Designing a nanobody against a Campylobacter DUF448 protein

The target is a DUF448 domain-containing protein from Campylobacter, or possibly one domain of it. Its site spans helices, a strand and neighbouring loops.

Target sequence: MLKNTKKSIISRMHTPIRMCVLCKNRFKQNTLYRFRVEDNELCIYAKCGRSVYLCEACILKENHKWQKVLSRACKNMIKTSQQDLKERIFNDKS

Starting nanobody: EVQLVESGGGLVQPGGSLTLSCAASGFTVSNYWMAWYRQAPGKKRELVAGISRDGITFYMDSVKGRFTISRDNAKNSVYLQMNSLRAEDTAVYYCARKEPYPTGGYVTPDSWGQGTLVTVSS

Predicted starting complex, target first:
């Protein structure tokens, strides 16, 4: 029974760097929340499409201009509120 | 073995305060997202407050300004300070652990405590 050590090491070494769409800072992809834009909403369960990444801080820290800033950054009208997104990510929704 | 043990629940009058504690074992609390949930009779379990690995706290609007989540890494514990309690805060409160950063999908807590009852009664 061989350890899967090489795959684990490769995963850590090869994690892509992505940009948070709001703050424009760069992060390892595995520290970011990944969404798709579908019907003007941010969706976790999305069909194929363009990915939008958000860092934890941008999701959690209150932003009174969330919808305006996010829609501009995504070049698309985004209806998802910051509170709804927090609830989807952190709440137990069955 | 992952365990979460809540304590500190009880009967309190409206306007009162309680501190809930969650002692964790089998993992390090600062490596995970930790949260408090509550379930009132006849209602679904709902998020109350959470704390990220980096210590960023978040609260549902219904408790913001009244409740404070905190973490003590030395004691491997998470707390919920509840102030200005109201009758609608009556519920069983659960401590929960979430894996951070799933790529895609909704993330549900993967571990729960047994719950501690808070009753706010005039």
């Amino acid at each position: 029974m061989l350890k899967n050590t090489k795959k684990s090491i490769i995963s850590r070494m090869h994690t892509p760097i992505r940009m948070c769409v709001l703050c424009k800072n760069r992060f390892k992809q595995n520290t970011l929340y990944r969404f798709r834009v579908e019907d003007n909403e941010l969706c976790i369960y999305a069909k194929c499409g363009r990915s939008v990444y958000l860092c934890e801080a941008c999701i959690l820290k209150e932003n009174h201009k969330w919808q305006k800033v996010l829609s501009r950054a995504c070049k698309n009208m985004i209806k998802t509120s910051q509170q709804d997104l927090k609830e989807r990510i952190f709440n137990d929704k069955s | 073995e992952v365990q979460l043990v809540e304590s500190g629940g009880g009967l309190v009058q409206p306007g009162g305060s309680l501190t809930l504690s969650c002692a964790a074992s089998g993992f390090t609390v600062s490596n995970y997202w930790m949260a408090w949930y509550r379930q009132a009779p006849g209602k679904k379990r709902e998020l109350v407050a959470g704390i990220s690995r980096d210590g960023i706290t978040f609260y549902m609007d219904s408790v913001k300004g009244r409740f404070t989540i905190s973490r003590d890494n030395a004691k491997n514990s998470v707390y919920l300070q509840m102030n200005s309690l109201r009758a609608e805060d009556t519920a069983v409160y659960y401590c929960a652990r979430k894996e951070p950063y799933p790529t895609g999908g909704y993330v549900t807590p993967d571990s729960w405590g047994q719950g501690t009852l808070v009753t706010v009664s005039s």

All structures and binding outcomes here are computed predictions, not measurements. Numbering runs sequentially along each chain, without an antibody scheme. Every swap is in the binder, and target residues are marked as such. Each mutant is made from, and compared with, the baseline, our best design so far.

Would a mutant with p.Ser52Met in CDR2 and p.Gly105Ala and p.Val107Ile in CDR3 be preferred over the starting design, which has no reliable placement on the target? No, the baseline is predicted to bind better. The mutant cannot be placed either, so contacts offer no explanation.

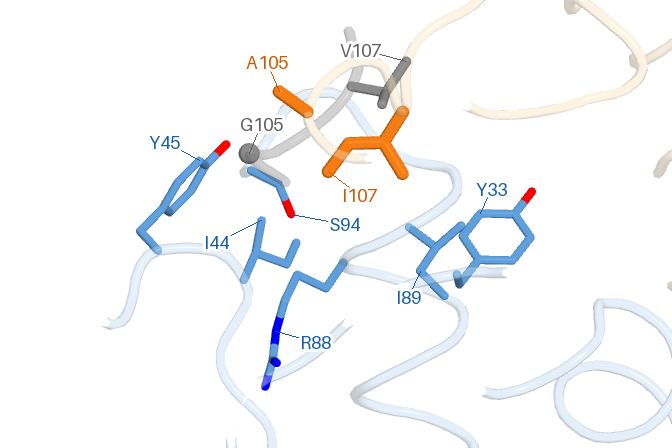
The swaps p.Val107Ile and p.Gly105Ala, old side chains gray and new orange, with target Tyr33, Ile44, Tyr45 and Ile89 in blue. Dashes in these pictures mark polar contacts in a single prediction; the text goes by what most predictions agree on, which may be fewer bonds.

Can you tell me whether p.Arg53Gln with p.Tyr101Phe, again at positions with unknown contacts, improves on the baseline? No, it is a predicted step backward. A charge and a hydroxyl disappear, but without a dependable pose we cannot say which matters.

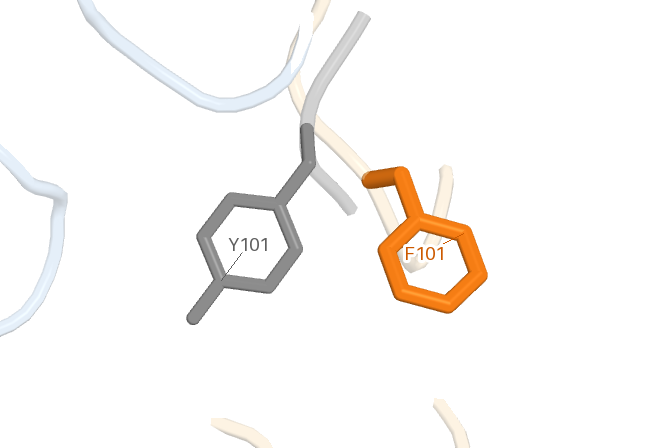
The swap p.Tyr101Phe, with the old binder laid onto the new pose and no target residue near enough to draw.

Does a mutant with p.Pro100Ile and p.Val107Met, both in the still unplaced CDR3, hold the target more tightly? Seemingly yes, and a credible modelled pose appears. Met107 rests against target Tyr33 and Phe90 and forms a backbone hydrogen bond with target Ile89, while Ile100 finds no consistent partner. Flexible methionine may fit the aromatic patch, or removing proline may free the loop. Both swaps enter the baseline.

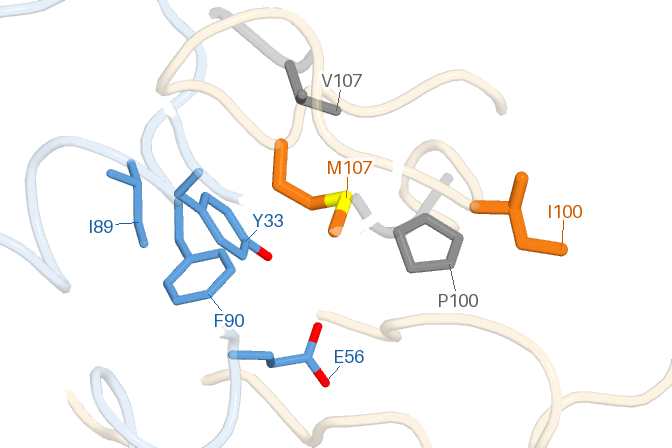
The swaps p.Val107Met and p.Pro100Ile with target Tyr33, Ile89 and Phe90, the old binder laid onto the new pose.

Now Phe58 touches target Phe90, Tyr101 meets target Asn30 and Thr31, and Pro102 meets target Thr31 and Tyr33. Are p.Phe58Trp, p.Tyr101Ser and p.Pro102Tyr going to make binding worse? Yes, worse in the prediction, and the pose becomes uncertain. Resizing these side chains together may spoil their fit.

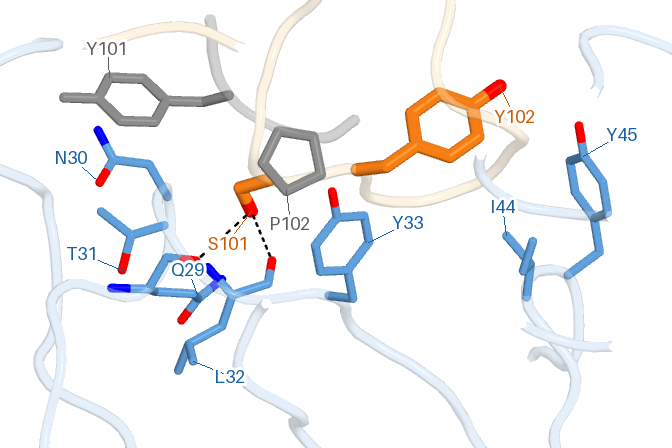
The swaps p.Pro102Tyr and p.Tyr101Ser with target Asn30, Thr31 and Tyr33.

The binder's Trp33, in CDR1, hydrogen-bonds to target Glu56 and lies against target Leu60 and Phe90. Ser52 grazes target Glu56 and Leu60, and Tyr106 meets target Ile44 and Lys93. Would p.Trp33Ala, p.Ser52His and p.Tyr106Leu be preferred? No, the baseline is predicted to bind far better. No clear pose survives, perhaps because losing both aromatic side chains removes too much packing surface.

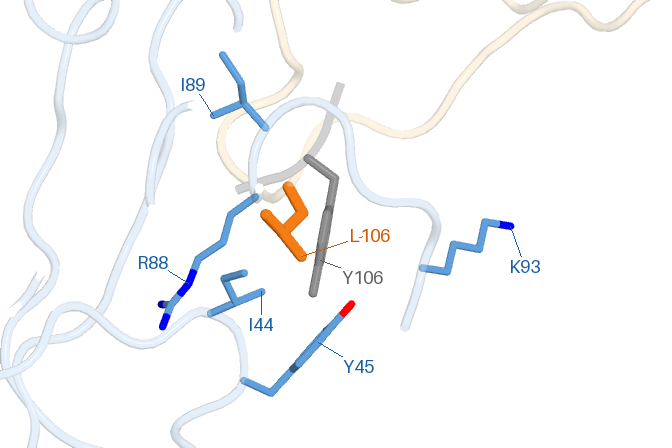
The swap p.Tyr106Leu with target Ile44, Tyr45 and Lys93.

Arg53 forms a salt bridge with target Glu56, the hydrogen-bond partner of binder Trp33, while Gly104 bonds backbone to backbone with target Arg34. Would you call p.Trp33Phe, p.Arg53Ser and p.Gly104Leu an improvement? No, this is a large predicted step backward, with no trustworthy pose. Phenylalanine cannot donate that hydrogen bond, serine has no charge, and leucine may disturb CDR3.

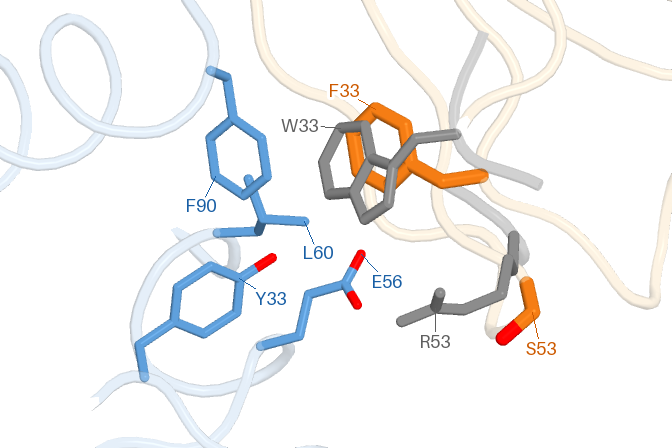
The swaps p.Trp33Phe and p.Arg53Ser with target Glu56, Leu60 and Phe90.

Next come p.Trp33Ile, p.Tyr101Ser and p.Met107Leu, replacing residues whose target partners include Glu56, Thr31 and Phe90, respectively. Does this mutant hold on more tightly? Seemingly not; its modelled grip stays similar, so the baseline stands. Ile33 lies against target Glu56 and Phe90, Ser101 only brushes target Asn30, and Leu107 has no lasting contact. Lys98 also loses its hydrogen bond to the target Phe90 backbone, and Pro102 leaves target Thr31. The contacts do not explain the tie, but tryptophan appears replaceable.

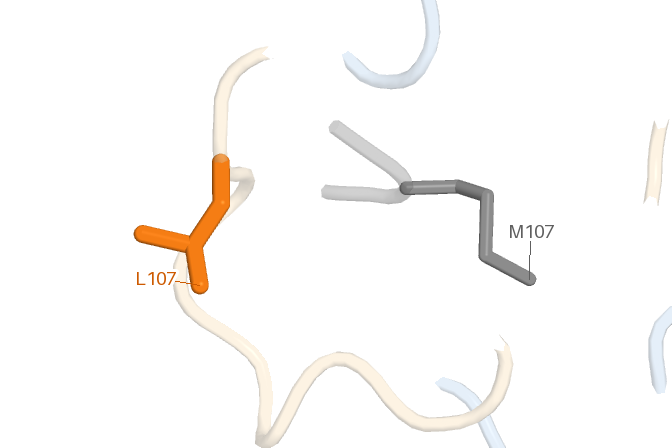
The swap p.Met107Leu, with the old binder laid onto the new pose and no target residue within drawing range.

Ile56 sits against target Leu60 and Lys61, Tyr101 against target Asn30 and Thr31, and Tyr106 against target Ile44 and Lys93. Are p.Ile56Met, p.Tyr101Trp and p.Tyr106Phe going to weaken binding? No, predicted binding is about equal, and we keep the baseline. Met56 meets target Ala57 and Leu60, Trp101 meets target Thr31, and Phe106 retains its partners. Similar chemistry probably provides similar packing.

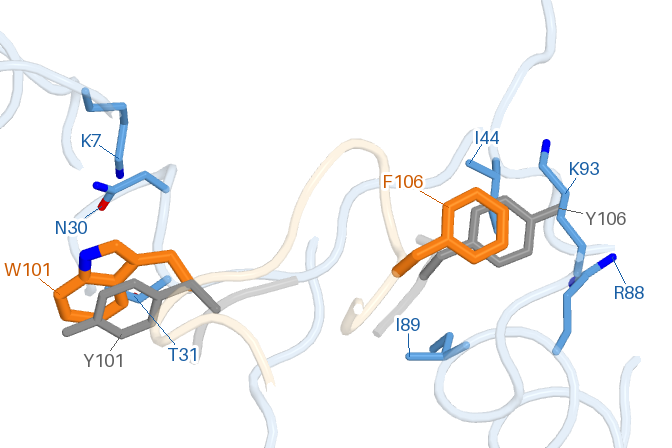
The swaps p.Tyr106Phe and p.Tyr101Trp with target Asn30, Thr31, Ile44 and Lys93.

Would p.Ile56Pro, p.Phe58Ser and p.Tyr101Phe be preferred, given that the old residues reach target Leu60, Phe90 and Asn30, respectively? No, the baseline is expected to bind far better. The mutant has no convincing placement. Serine likely gives up aromatic packing, and proline may distort CDR2.

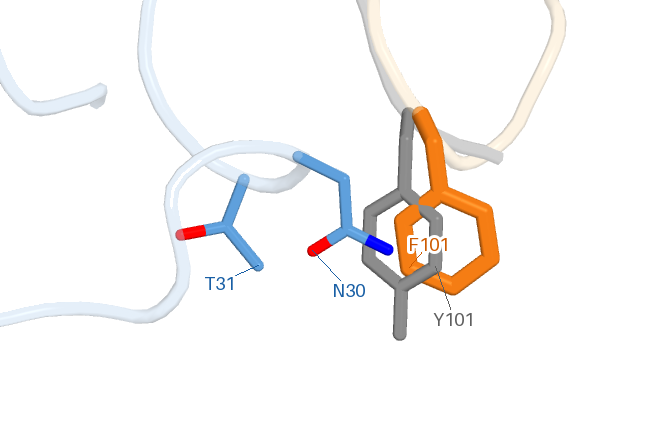
The swap p.Tyr101Phe with target Asn30 and Thr31, the mutant laid onto the baseline's pose.

Binder Trp33 and Met107 both touch target Phe90, whereas Asp54 has no regular partner. Can you say whether p.Trp33Tyr, p.Asp54Ser and p.Met107Pro improve matters? No, the prediction is a step backward, with the pose in doubt. Proline lacks a backbone NH, so it may disrupt the pairing with target Ile89.

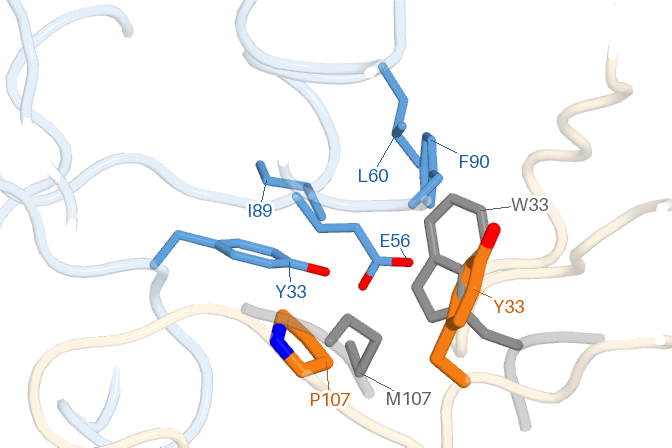
The swaps p.Trp33Tyr and p.Met107Pro with target Glu56, Ile89 and Phe90.

Return to p.Trp33Phe and p.Arg53Ser, changing those partners of target Glu56 while leaving Gly104 alone. Is the hold tighter? Seemingly not; the computed grip loosens, and the pose is unreliable, plausibly because both polar links go. The setback is smaller than with p.Gly104Leu included, suggesting that leucine adds its own cost in that combination.

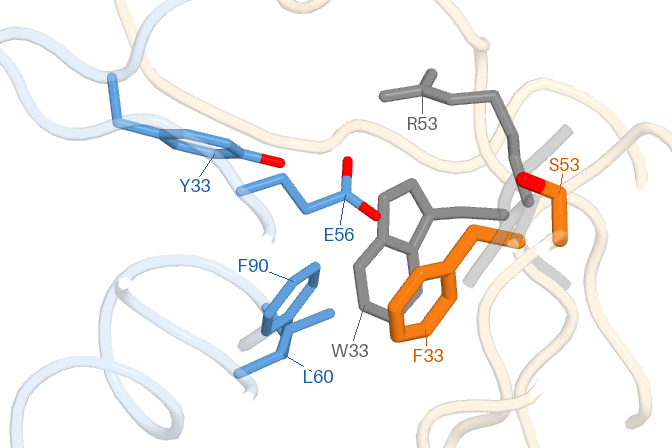
The swaps p.Trp33Phe and p.Arg53Ser with target Tyr33, Glu56, Leu60 and Phe90.

Are p.Tyr101Ile, p.Pro102Arg and p.Tyr106His going to make binding worse, when the first two positions touch target Thr31 and the third touches target Ile44 and Lys93? Yes, predicted binding falls, and no firm pose emerges. Arginine and histidine may be too polar for these packing positions.

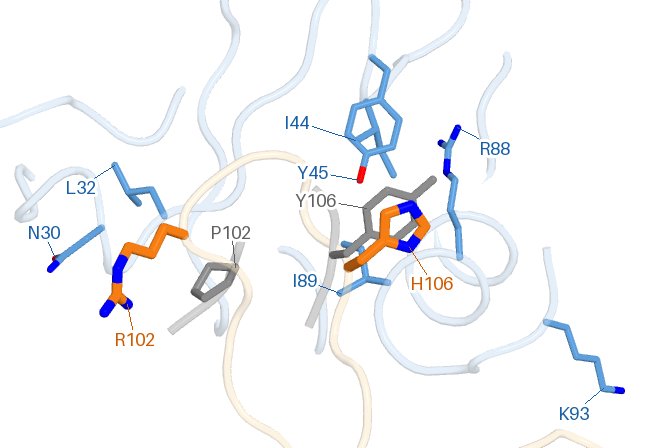
The swaps p.Tyr106His and p.Pro102Arg with target Asn30, Leu32, Ile44 and Lys93.

Consider p.Phe58Leu, p.Gly104Ser and p.Tyr106Asp, where the old residues meet target Phe90, Arg34 and Ile44, respectively. Would this mutant be preferred? No, the baseline binds better in the model. The new contacts are uncertain, but losing aromatic surface and putting a charge near target Ile44 could both hurt.

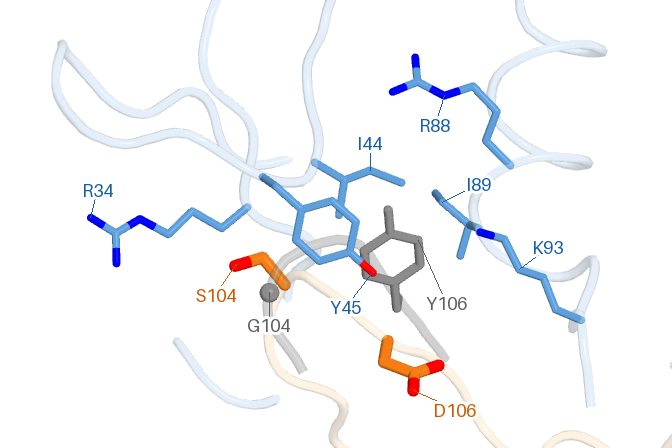
The swaps p.Tyr106Asp and p.Gly104Ser with target Arg34, Ile44, Tyr45 and Lys93.

Arg53 pairs with target Glu56, the Tyr59 backbone hydrogen-bonds to target Gln83, and Tyr101 touches target Asn30 and Thr31. Would you expect an improvement from p.Arg53Lys, p.Tyr59Leu and p.Tyr101Thr? No, it is a predicted step backward, without a settled pose. Keeping the positive charge is not enough here, and the cause remains unclear.

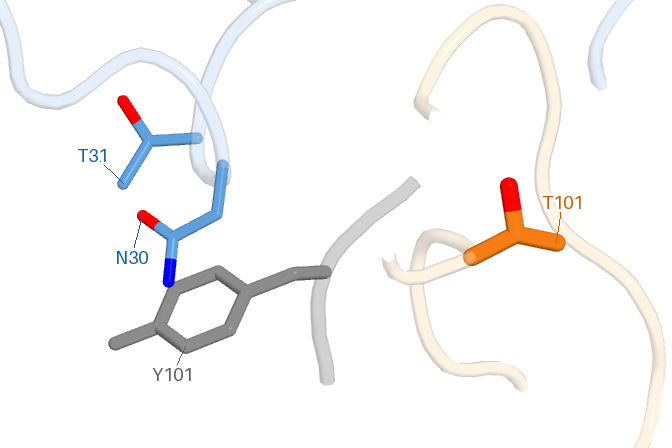
The swap p.Tyr101Thr with target Asn30 and Thr31, the mutant laid onto the baseline's pose.

Binder Trp33 contacts target Glu56, Leu60 and Phe90, Pro102 contacts target Thr31 and Tyr33, and Thr103 has no stable partner. Do p.Trp33Leu, p.Pro102Phe and p.Thr103Glu tighten the hold? Seemingly yes, by prediction, and all three join the baseline. Leu33 keeps target Phe90, Phe102 nestles against target Tyr33, Phe35 and Ile89, and Glu103 forms a salt bridge with target Arg34. Elsewhere, Asp61 gains target Gln83 and Tyr106 gains target Tyr45, while Tyr101 leaves target Thr31 and Lys98 loses its hydrogen bond to target Phe90. The added hydrophobic packing and charge pairing probably outweigh the losses.

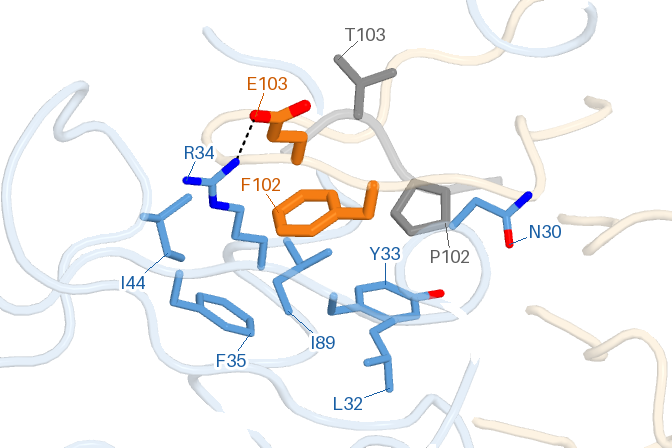
The swaps p.Pro102Phe and p.Thr103Glu with target Tyr33, Arg34, Phe35 and Ile89.

In this baseline, Ser52 skims target Glu56 and Leu60, and Tyr101 rests on target Asn30. Are p.Ser52Ala and p.Tyr101Phe going to weaken binding? Yes, the modelled binding is worse. Ala52 sits against target Glu56, while Phe101 only grazes target Asn30 and Leu32. Each swap removes a hydroxyl, which may suit these partly polar surroundings.

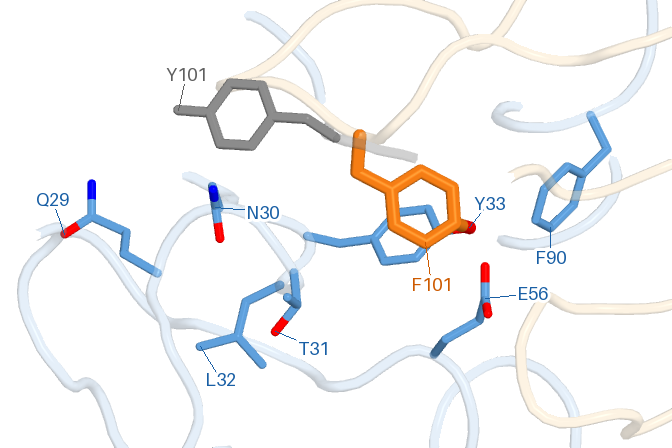
The swap p.Tyr101Phe with target Asn30, Thr31 and Leu32.

Lys98 leans on target Phe90, Gly104 now just brushes target Arg34 and Ile44, and Thr108 has no persistent contact. Would p.Lys98Gly, p.Gly104Phe and p.Thr108Arg be preferred? Yes, this mutant is predicted to bind far better and becomes the baseline. Phe104 lies against target Tyr45, and their backbones hydrogen-bond. Arg108 bonds to the target Ile89 backbone and touches target Lys93, while Gly98 has no steady partner. Ile100 gains target Tyr33 and Phe102 gains target Thr31 and Leu32. Asp61 no longer sits near the like-charged target Glu87, although Tyr59 and Lys64 lose hydrogen bonds to target Gln83. CDR3 may be settling into a closer fit. Since leucine and serine at 104 appear in weaker mutants, the aromatic ring or the changed surroundings may make the difference.

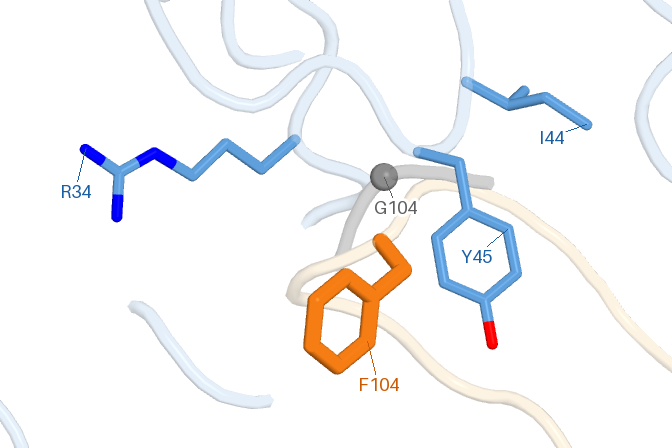
The swap p.Gly104Phe with target Arg34, Ile44 and Tyr45.

This mutant is the best overall, with a confidently modelled interface and far better predicted binding than the start. It carries p.Trp33Leu, p.Lys98Gly, p.Pro100Ile, p.Pro102Phe, p.Thr103Glu, p.Gly104Phe, p.Val107Met and p.Thr108Arg.

Final sequence: EVQLVESGGGLVQPGGSLTLSCAASGFTVSNYLMAWYRQAPGKKRELVAGISRDGITFYMDSVKGRFTISRDNAKNSVYLQMNSLRAEDTAVYYCARGEIYFEFGYMRPDSWGQGTLVTVSS

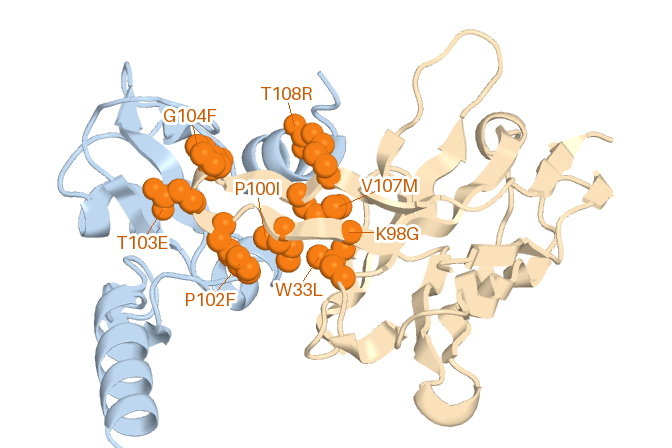
The final complex, target pale blue and binder pale orange, with side chains that differ from the start as orange spheres.

So what does this target want? The predictions favor hydrophobic side chains around target Phe90, supplied by binder Leu33, Leu47, Phe58 and Met107, with Ile56 against target Leu60. The framework also offers polar links, from Tyr37 to the target Phe90 backbone and from Lys64 to target Glu62. In CDR3, the predictions favor aromatics at 102, 104 and 106 for the surfaces around target Tyr33 and Tyr45, an acid at 103 for target Arg34, and a long hydrogen-bond donor at 108. The backbone at 102, 104, 105 and 107 should remain free to pair with the target's own.

Because the swaps come in groups, the warnings are tentative. The predictions favor keeping Ser52, Arg53 and Tyr101, although none appears among the final contacts. They lean against alanine at 33, proline at 56 or 107, replacing Phe58, and putting charge at the packing positions 102 and 106.